Student: Which surface of the target does this binder cover? The target is the molybdopterin synthase sulfur carrier subunit from an Acidobacteriota bacterium, and the binder is a nanobody.
Target sequence: MPASTAKENIEIDLLFFGATADISGVRRVKRRVSPEIKVSKMLEQVLGEYPKLSTLKLLVSLNREYSTGHEIIHDNDELAIFTAVSGG
Starting nanobody sequence: QVQLVESGGGLVQAGGSLRLSCAASGRTDSIFQMGWFRQAPGKERDIVAAIRWKNGITYYADSVKGRFTISRDNAKNTVYLQMNSLKPEDTAVYYCNARLSPIGGVEGYESWGQGTQVTVSS

The predicted pose of the binder on its target:
Amino acid sequence: MPASTAKENIEIDLLFFGATADISGVRRVKRRVSPEIKVSKMLEQVLGEYPKLSTLKLLVSLNREYSTGHEIIHDNDELAIFTAVSGG
Amino acid sequence: QVQLVESGGGLVQAGGSLRLSCAASGRTDSIFQMGWFRQAPGKERDIVAAIRWKNGITYYADSVKGRFTISRDNAKNTVYLQMNSLKPEDTAVYYCNARLSPIGGVEGYESWGQGTQVTVSS
């Protein structure tokens, strides 16, 4: 198999905090995902896995930097999913 | 921006049915998810059901599972909520919601309709 012509899946850490951890039931989990996936696309997959997250306004960081969703995720990246906490 | 217009609310007896409609206009090509929320007097606005625009994946609140069905019509840019076996506890203003991104905190993240009253009498 010529490895030089195919891109392999990458492995990332998903982190959940506060209400998002309550819904997902985990605080940290590794996921294998398609190479060159965008943050917004990864979050779409997370919402498919944990549909109750749709009840929240989600914020996301990629490697501790707030994300608008346009960034490409790379191998060993850390994606944190959380909310703006509070009553208002 | 996306504009949303709801219709189909009204007064119905317990056990009855209603079908809500929400027509979207404007930047509809950007819609990520549409859904329905409801707000009863003195309560917070809560999600009822949602549908992912591209692949049709749905979410339902536990209180409505098996009784309510969300669906969409791509040609009309319209989402529907079929509400069966209605209970007095379903009485609320129902709001259509469109989200343009899975990520909050960005400009234009979501739009809301004006709301339509559903009243279920015992």

Tutor: It covers a mostly greasy patch with charged and polar edges. On the target, Leu43, Glu44 and Leu47 lie on a helix, Pro51, Lys52, Ser54 and Thr55 follow in a second helical stretch, and Lys57, Leu58 and Val60 belong to a strand. Thr68 sits in a nearby loop. The nanobody's CDR3 lies over Leu43 and the strand, while CDR1 and CDR2 cover the helical side. Structures and outcomes alike are computed, not measured: each effect comes from comparing the interface scores that a structure prediction model gives before and after a change.

Student: Let's begin in CDR3. Gly104 has no side chain, but its backbone hydrogen-bonds with the backbone of the target's Leu58. What does Gly104Ala do?

Tutor: The mutant is predicted to be advantageous, so it becomes the current lead. Ala104 keeps the backbone hydrogen bond with Leu58, and its new methyl group also rests against the target's Lys57. A likely reason is that this small side chain adds contact without disturbing the backbone pairing.

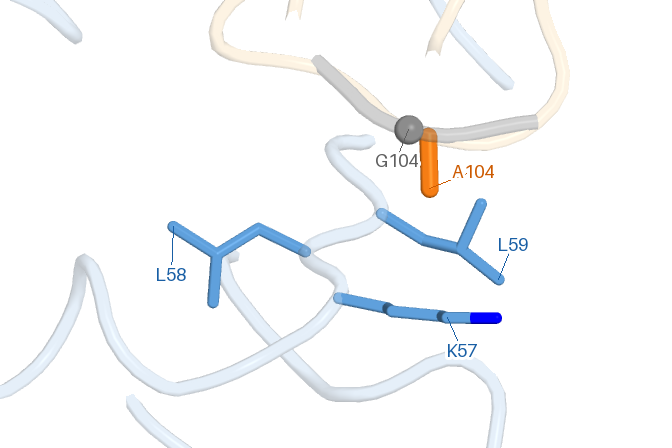
Close-up of Gly104Ala near Lys57, Leu58 and Leu59 of the target, with the old side chain in gray, the new one in orange and the target's residues in blue. Here and below, any dashes link polar atoms that lie close in one sampled model; the discussion ignores those that don't recur across predictions.

Student: Next door, Ile103 nestles against the target's Leu43 and Val60. What if it becomes slightly smaller, with Ile103Val?

Tutor: That change is predicted to be tolerated, with essentially no effect, and the lead stays as it is. Val103 still meets Leu43 and Val60 and also touches Thr68 and Gly69, while the neighbouring Pro102 gains contact with Ser40. Presumably the spot asks for a greasy, branched side chain and is not strict about its exact size.

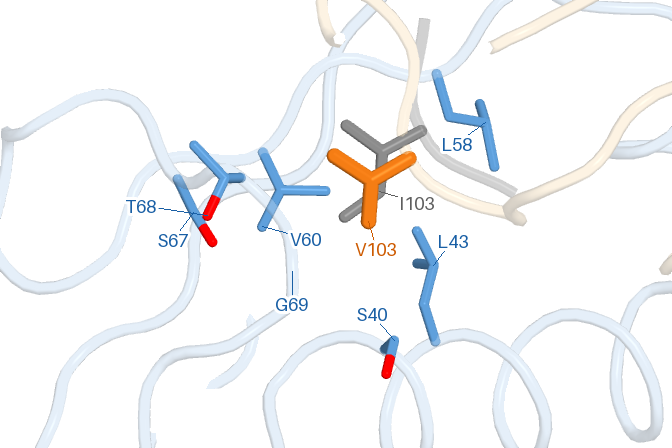
Close-up of Ile103Val with the target's Ser40, Leu43, Leu58, Val60, Ser67, Thr68 and Gly69.

Student: And if the same position takes a charge, as in Ile103Asp?

Tutor: This one is predicted to be severely damaging, and the lead does not change. The model cannot place Asp103 reliably, so the old contacts with Leu43 and Val60 can't be counted on. The probable cause is polarity: a negative charge gains nothing from two greasy neighbours and would have to give up water to sit between them.

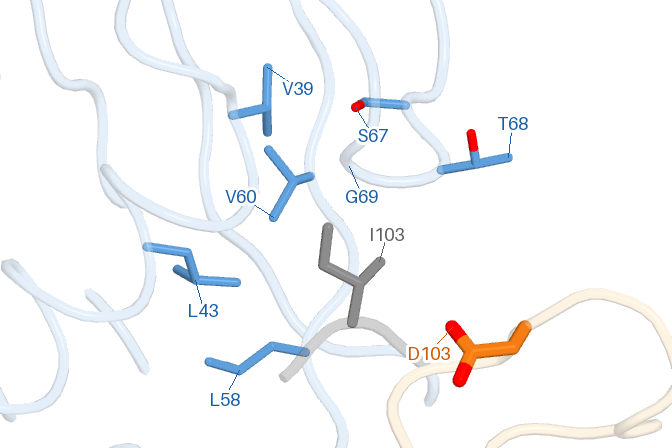
Close-up of Ile103Asp, laid onto the earlier design's pose, with the target's Val39, Leu43, Leu58, Val60, Ser67, Thr68 and Gly69.

Student: Moving to CDR2, Ile57 has no lasting contact with the target in the current lead. What happens with Ile57Val?

Tutor: The model sees it as neutral, so the change is predicted to be tolerated but is not carried forward. Val57 makes no steady contact either. Elsewhere, CDR1's Gln33 loses its hydrogen bond to the target's Ser54, apparently at little cost. Swapping one greasy side chain for a similar one away from the target would be expected to matter little.

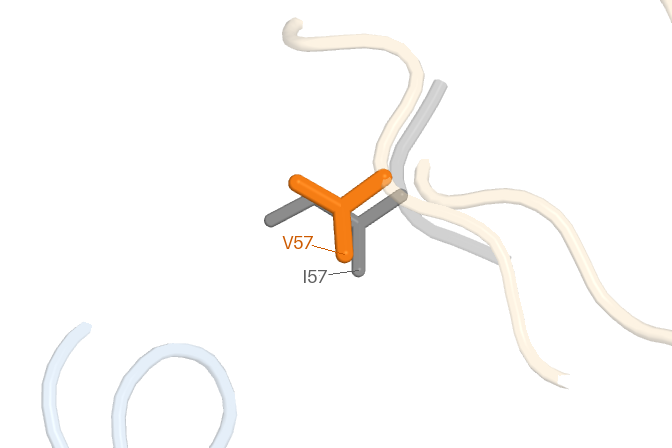
Close-up of Ile57Val, where no target residue is close enough to be drawn.

Student: Then let's test Gln33 directly. Gln33Leu removes the group that hydrogen-bonds to Ser54. How does that mutant fare?

Tutor: Again there is no real difference: the change is predicted to be tolerated, and the lead remains. Leu33 cannot make the hydrogen bond and only grazes Ser54. This agrees with the previous mutant, and suggests that this bond contributes little to the predicted stability.

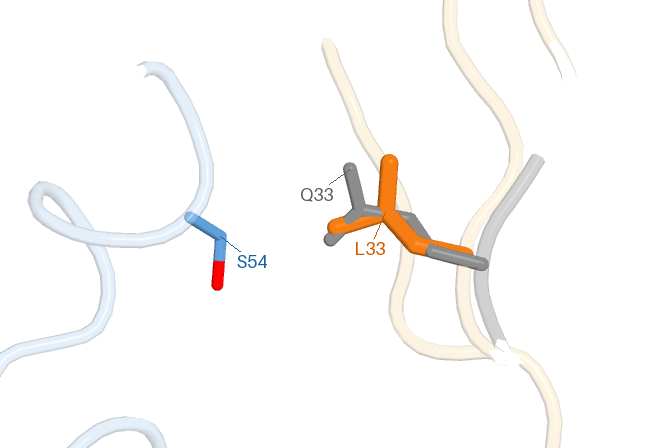
Close-up of Gln33Leu beside the target's Ser54.

Student: Now two CDR2 changes together: Ile57Val again, plus Tyr59Ala. Tyr59 is a large aromatic lying against the target's Lys52 and Thr55, and alanine is far smaller.

Tutor: Together they are predicted to stabilize the complex, and this double mutant becomes the current lead. Ala59 only lightly touches Pro51, Lys52, Ser54 and Thr55, but its surroundings rearrange. Val57 now rests on Pro51, the binder's Asp62 forms a salt bridge with Lys52, and Gln33 hydrogen-bonds to the backbone of Ser54. Arg99 gives up its bond to that same backbone. Perhaps losing the bulky ring lets the neighbours come closer. Ile57Val alone was neutral, so Tyr59Ala seems to matter, either by itself or through the pairing; it was not tried alone.

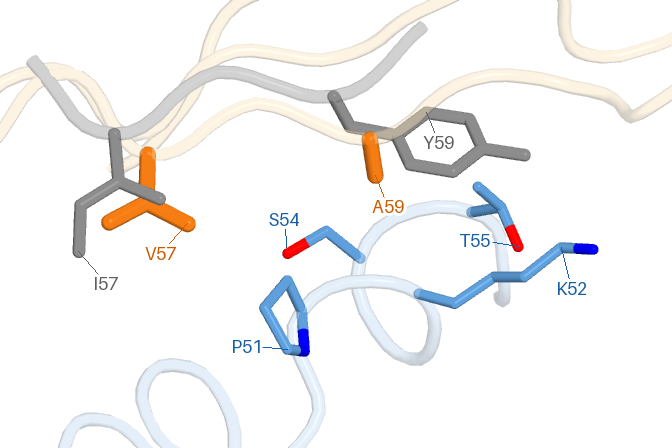
Close-up of Tyr59Ala and Ile57Val with the target's Pro51, Lys52, Ser54 and Thr55.

Student: Another pair: Thr58Ile in CDR2, where Thr58 just brushes Pro51, and Pro102Tyr in CDR3, where Pro102 sits on Leu43. Does a large aromatic help there?

Tutor: The pair is predicted to be strongly damaging, so neither change is kept. Tyr102 actually touches more of the target, reaching Leu43, Glu44 and Leu47, while Ile58 still only brushes Pro51. Meanwhile the binder's Phe32 loses its contact with Glu44, and the larger ring may be crowding it. The two changes came together, so the blame can't be divided between them here.

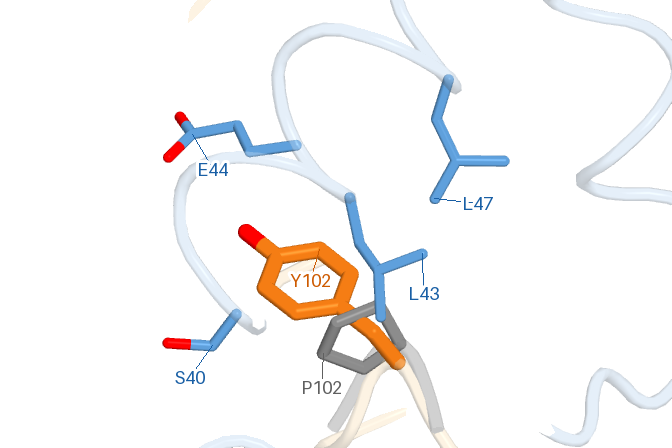
Close-up of Pro102Tyr with the target's Ser40, Leu43, Glu44 and Leu47.

Student: Ala104 and Tyr109, both in CDR3, each lie against the target's Lys57. What about Ala104Asp with Tyr109Trp? An acid near a lysine sounds plausible.

Tutor: It does, yet this mutant is predicted to destabilize the complex badly, and the lead stands. Neither Asp104 nor Trp109 can be placed reliably, so no salt bridge to Lys57 can be claimed. One possible reason is that both new side chains are larger than the ones they replace and fit poorly, but the pair does not show which change does the harm.

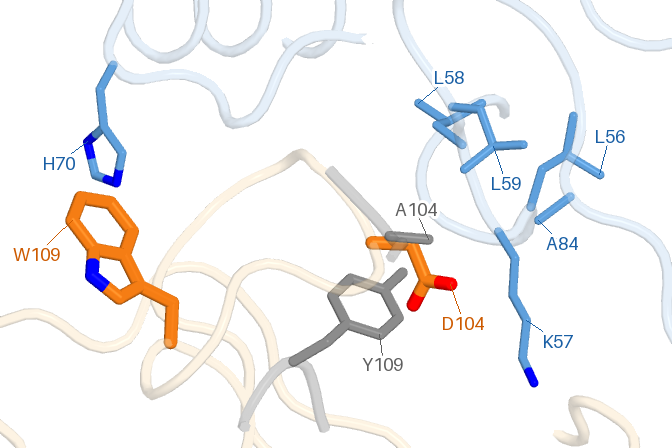
Close-up of Ala104Asp and Tyr109Trp with the target's Leu56, Lys57, Leu58, Leu59, His70 and Ala84.

Student: Next, Arg99Lys with Glu110Asn. Arg99 hydrogen-bonds to the backbone of Leu56, and Glu110 forms a salt bridge with Lys57.

Tutor: The combination is predicted to be heavily damaging and is dropped. Both new side chains lack a reliable placement. Asn110 has no charge, so it cannot form the salt bridge with Lys57, which is a likely part of the loss. Lys99 keeps the positive charge of arginine, and its share in the result can't be told from this mutant.

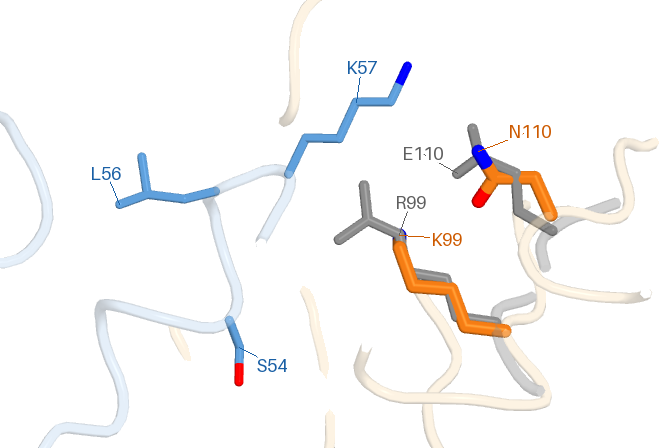
Close-up of Arg99Lys and Glu110Asn with the target's Ser54, Leu56 and Lys57.

Student: Can we isolate Arg99? Arg99Met keeps a long side chain but removes the charge.

Tutor: On its own, this change is predicted to be greatly damaging, so the lead keeps Arg99. Met99 has no steady contact with the target, and the hydrogen bond to the Leu56 backbone is gone. Tyr109 also leaves Lys57, though the binder's Phe37 moves onto it. The inference is that length is not enough: this position needs a polar group that bonds to the target's backbone.

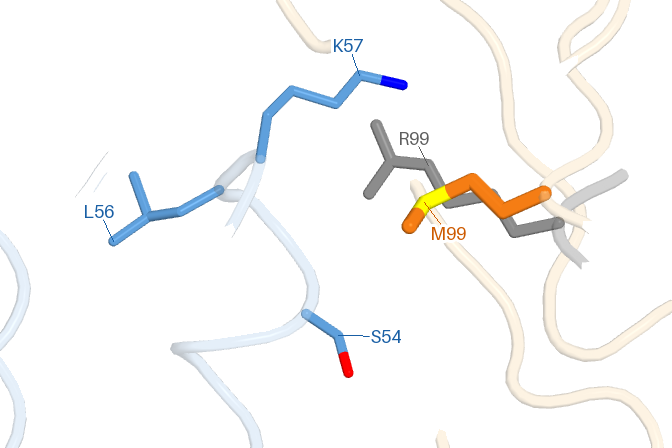
Close-up of Arg99Met with the target's Ser54, Leu56 and Lys57.

Student: Back in CDR2, Arg52 only grazes Glu44 and Ser54. What does the much shorter Arg52Ser do?

Tutor: Little or nothing: the mutant is predicted to be tolerated, and the lead is unchanged. Ser52 has no steady contact with the target. Since Arg52 was hardly engaged, there was probably little to lose, despite the opposite charge of Glu44 nearby.

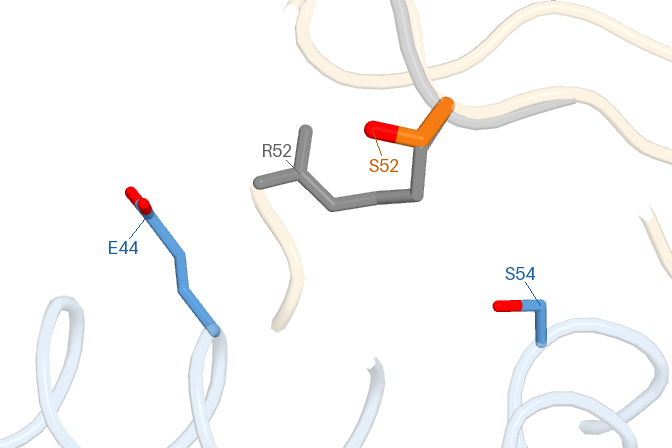
Close-up of Arg52Ser with the target's Glu44 and Ser54.

Student: Position 59 went from tyrosine to alanine. What if it shrinks further, with Ala59Gly?

Tutor: That is predicted to be very damaging, and Ala59 stays. Gly59 has no side chain, and the light contacts with Pro51, Lys52, Ser54 and Thr55 dwindle to a faint one with Thr55. Those contacts were weak, so they hardly account for so large a loss; glycine's extra backbone flexibility may add to it.

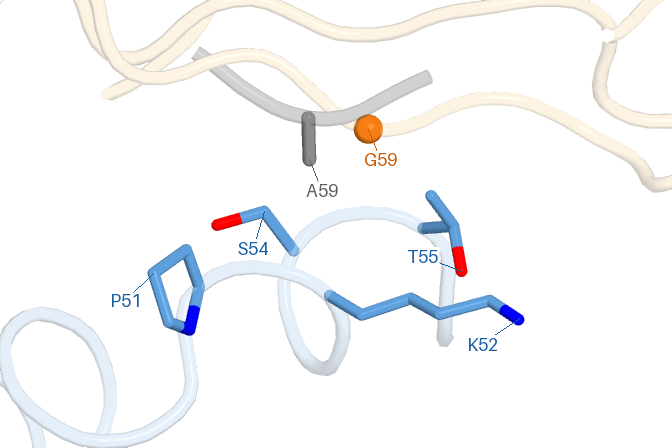
Close-up of Ala59Gly with the target's Pro51, Lys52, Ser54 and Thr55.

Student: Arginine and serine come out alike at position 52. How about a greasy side chain, Arg52Leu?

Tutor: This change is predicted to be advantageous, and the mutant becomes the current lead. Leu52 settles against the target's Leu47, a greasy pairing that probably explains part of the gain. In addition, Arg99 regains its hydrogen bond to the Ser54 backbone and Ile103 reaches Ser67. Gln33 loses a hydrogen bond to Ser54 itself but keeps the one to its backbone.

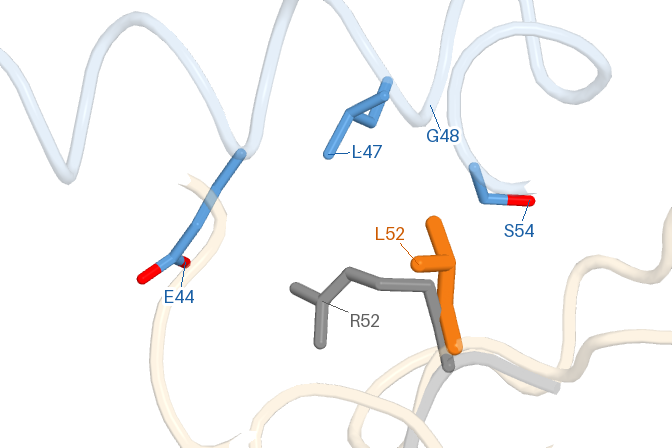
Close-up of Arg52Leu with the target's Glu44, Leu47, Gly48 and Ser54.

Student: And Leu52Asp, which puts a negative charge in the same place?

Tutor: The prediction is a large destabilization of the complex, so Leu52 remains. Asp52 has no steady contact, and the packing on Leu47 disappears. Ile103 also lets go of Ser67, and the binder's Lys54 ends up near the target's Lys41, two like charges. The simplest inference is that an acid is a poor partner for Leu47.

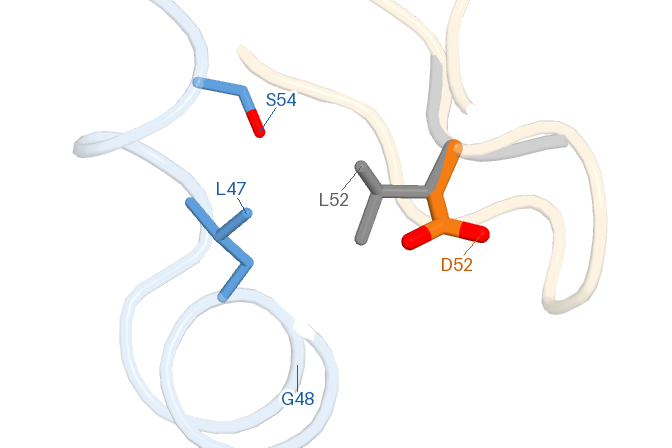
Close-up of Leu52Asp with the target's Leu47, Gly48 and Ser54.

Student: In the current lead Ala59 rests on Pro51. Would Ala59Val, a little larger, cover more?

Tutor: It does cover more, touching both Pro51 and Lys52, yet it is predicted to be damaging and is not adopted. The costs appear around it: Asp62 loses its salt bridge with Lys52, Ile103 leaves Ser67, Tyr109 leaves Lys57, and Lys54 again comes near Lys41. Perhaps the added bulk pushes the neighbours out of place.

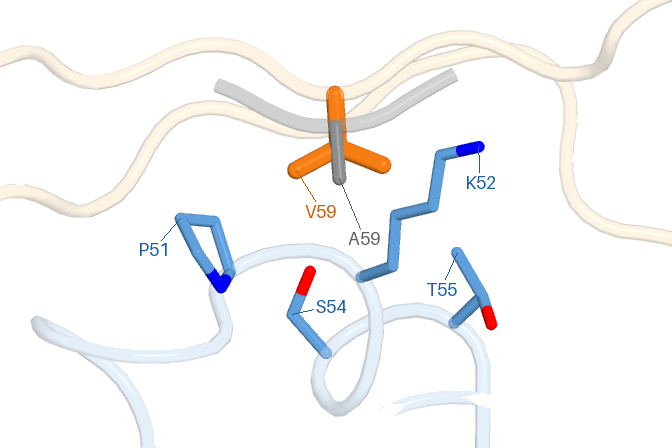
Close-up of Ala59Val with the target's Pro51, Lys52, Ser54 and Thr55.

Student: Pro102 has only been changed alongside Thr58. What does Pro102Val do alone?

Tutor: Alone, it is predicted to be severely damaging, and the proline stays. The contacts don't explain why: Val102 touches Ser40, Leu43 and Leu47, more than Pro102 did, and the visible losses are modest, with Ile103 leaving Ser67 and Lys54 nearing Lys41. Proline is unusually rigid, so it may help hold the shape of CDR3.

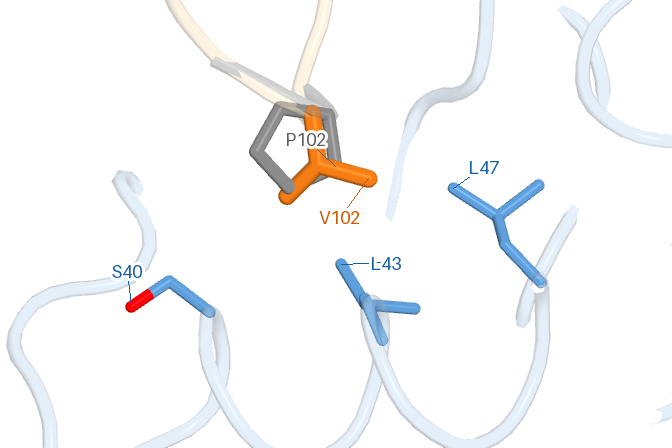
Close-up of Pro102Val with the target's Ser40, Leu43 and Leu47.

Student: And Thr58 alone, as Thr58Leu?

Tutor: It is predicted to be damaging, though less drastically, and the lead keeps Thr58. Both side chains merely brush Pro51, so the contacts offer no explanation. Leucine may simply be too greasy for a place where it finds no greasy partner.

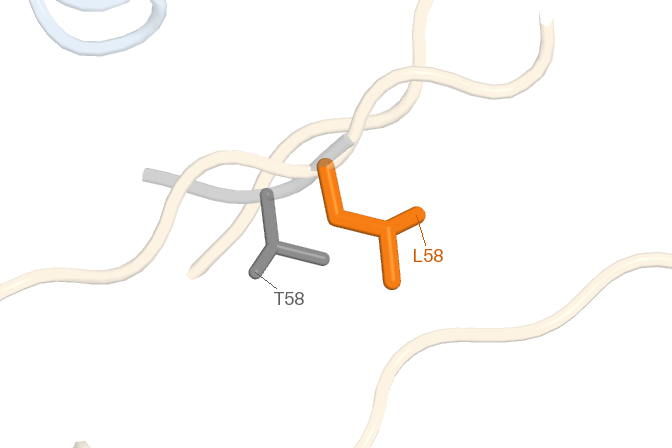
Close-up of Thr58Leu, where no target residue is close enough to be drawn.

Student: So which design comes out on top?

Tutor: The Arg52Leu mutant, which also carries Gly104Ala, Ile57Val and Tyr59Ala. It is predicted to be far better than the start, though whether it truly binds is unknown.
Final nanobody sequence: QVQLVESGGGLVQAGGSLRLSCAASGRTDSIFQMGWFRQAPGKERDIVAAILWKNGVTAYADSVKGRFTISRDNAKNTVYLQMNSLKPEDTAVYYCNARLSPIAGVEGYESWGQGTQVTVSS

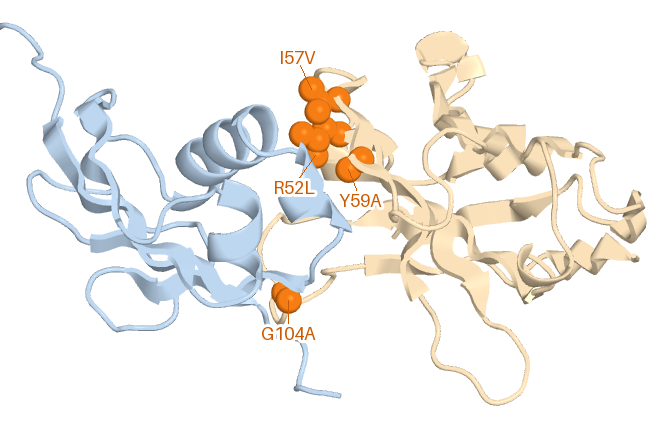
The whole final complex, with the target in pale blue, the nanobody in pale orange and the side chains that differ from the start as orange spheres.

Student: What, then, does this target want from a binder?

Tutor: The predictions favor greasy side chains over its greasy patch: isoleucine or valine at 103 against Leu43 and Val60, and leucine at 52 against Leu47. Aspartate at either place is predicted to be very costly. They favor Arg99, which bonds to the backbone of Ser54 and Leu56, and they favor keeping Pro102, even though valine there makes more contacts. Position 59 wants alanine: glycine and valine both fare worse, and tyrosine probably does too, although it was replaced only together with Ile57. At 104, alanine is favored over glycine beside Lys57. Glu110 and Tyr109 also meet Lys57 and look worth keeping, but they were changed only in pairs, so their own weight is uncertain. Thr58 is best left alone, while Gln33 appears more forgiving. The broader lesson is to avoid buried acids and extra bulk that disturbs neighbours, and not to assume that more contacts mean a better predicted complex.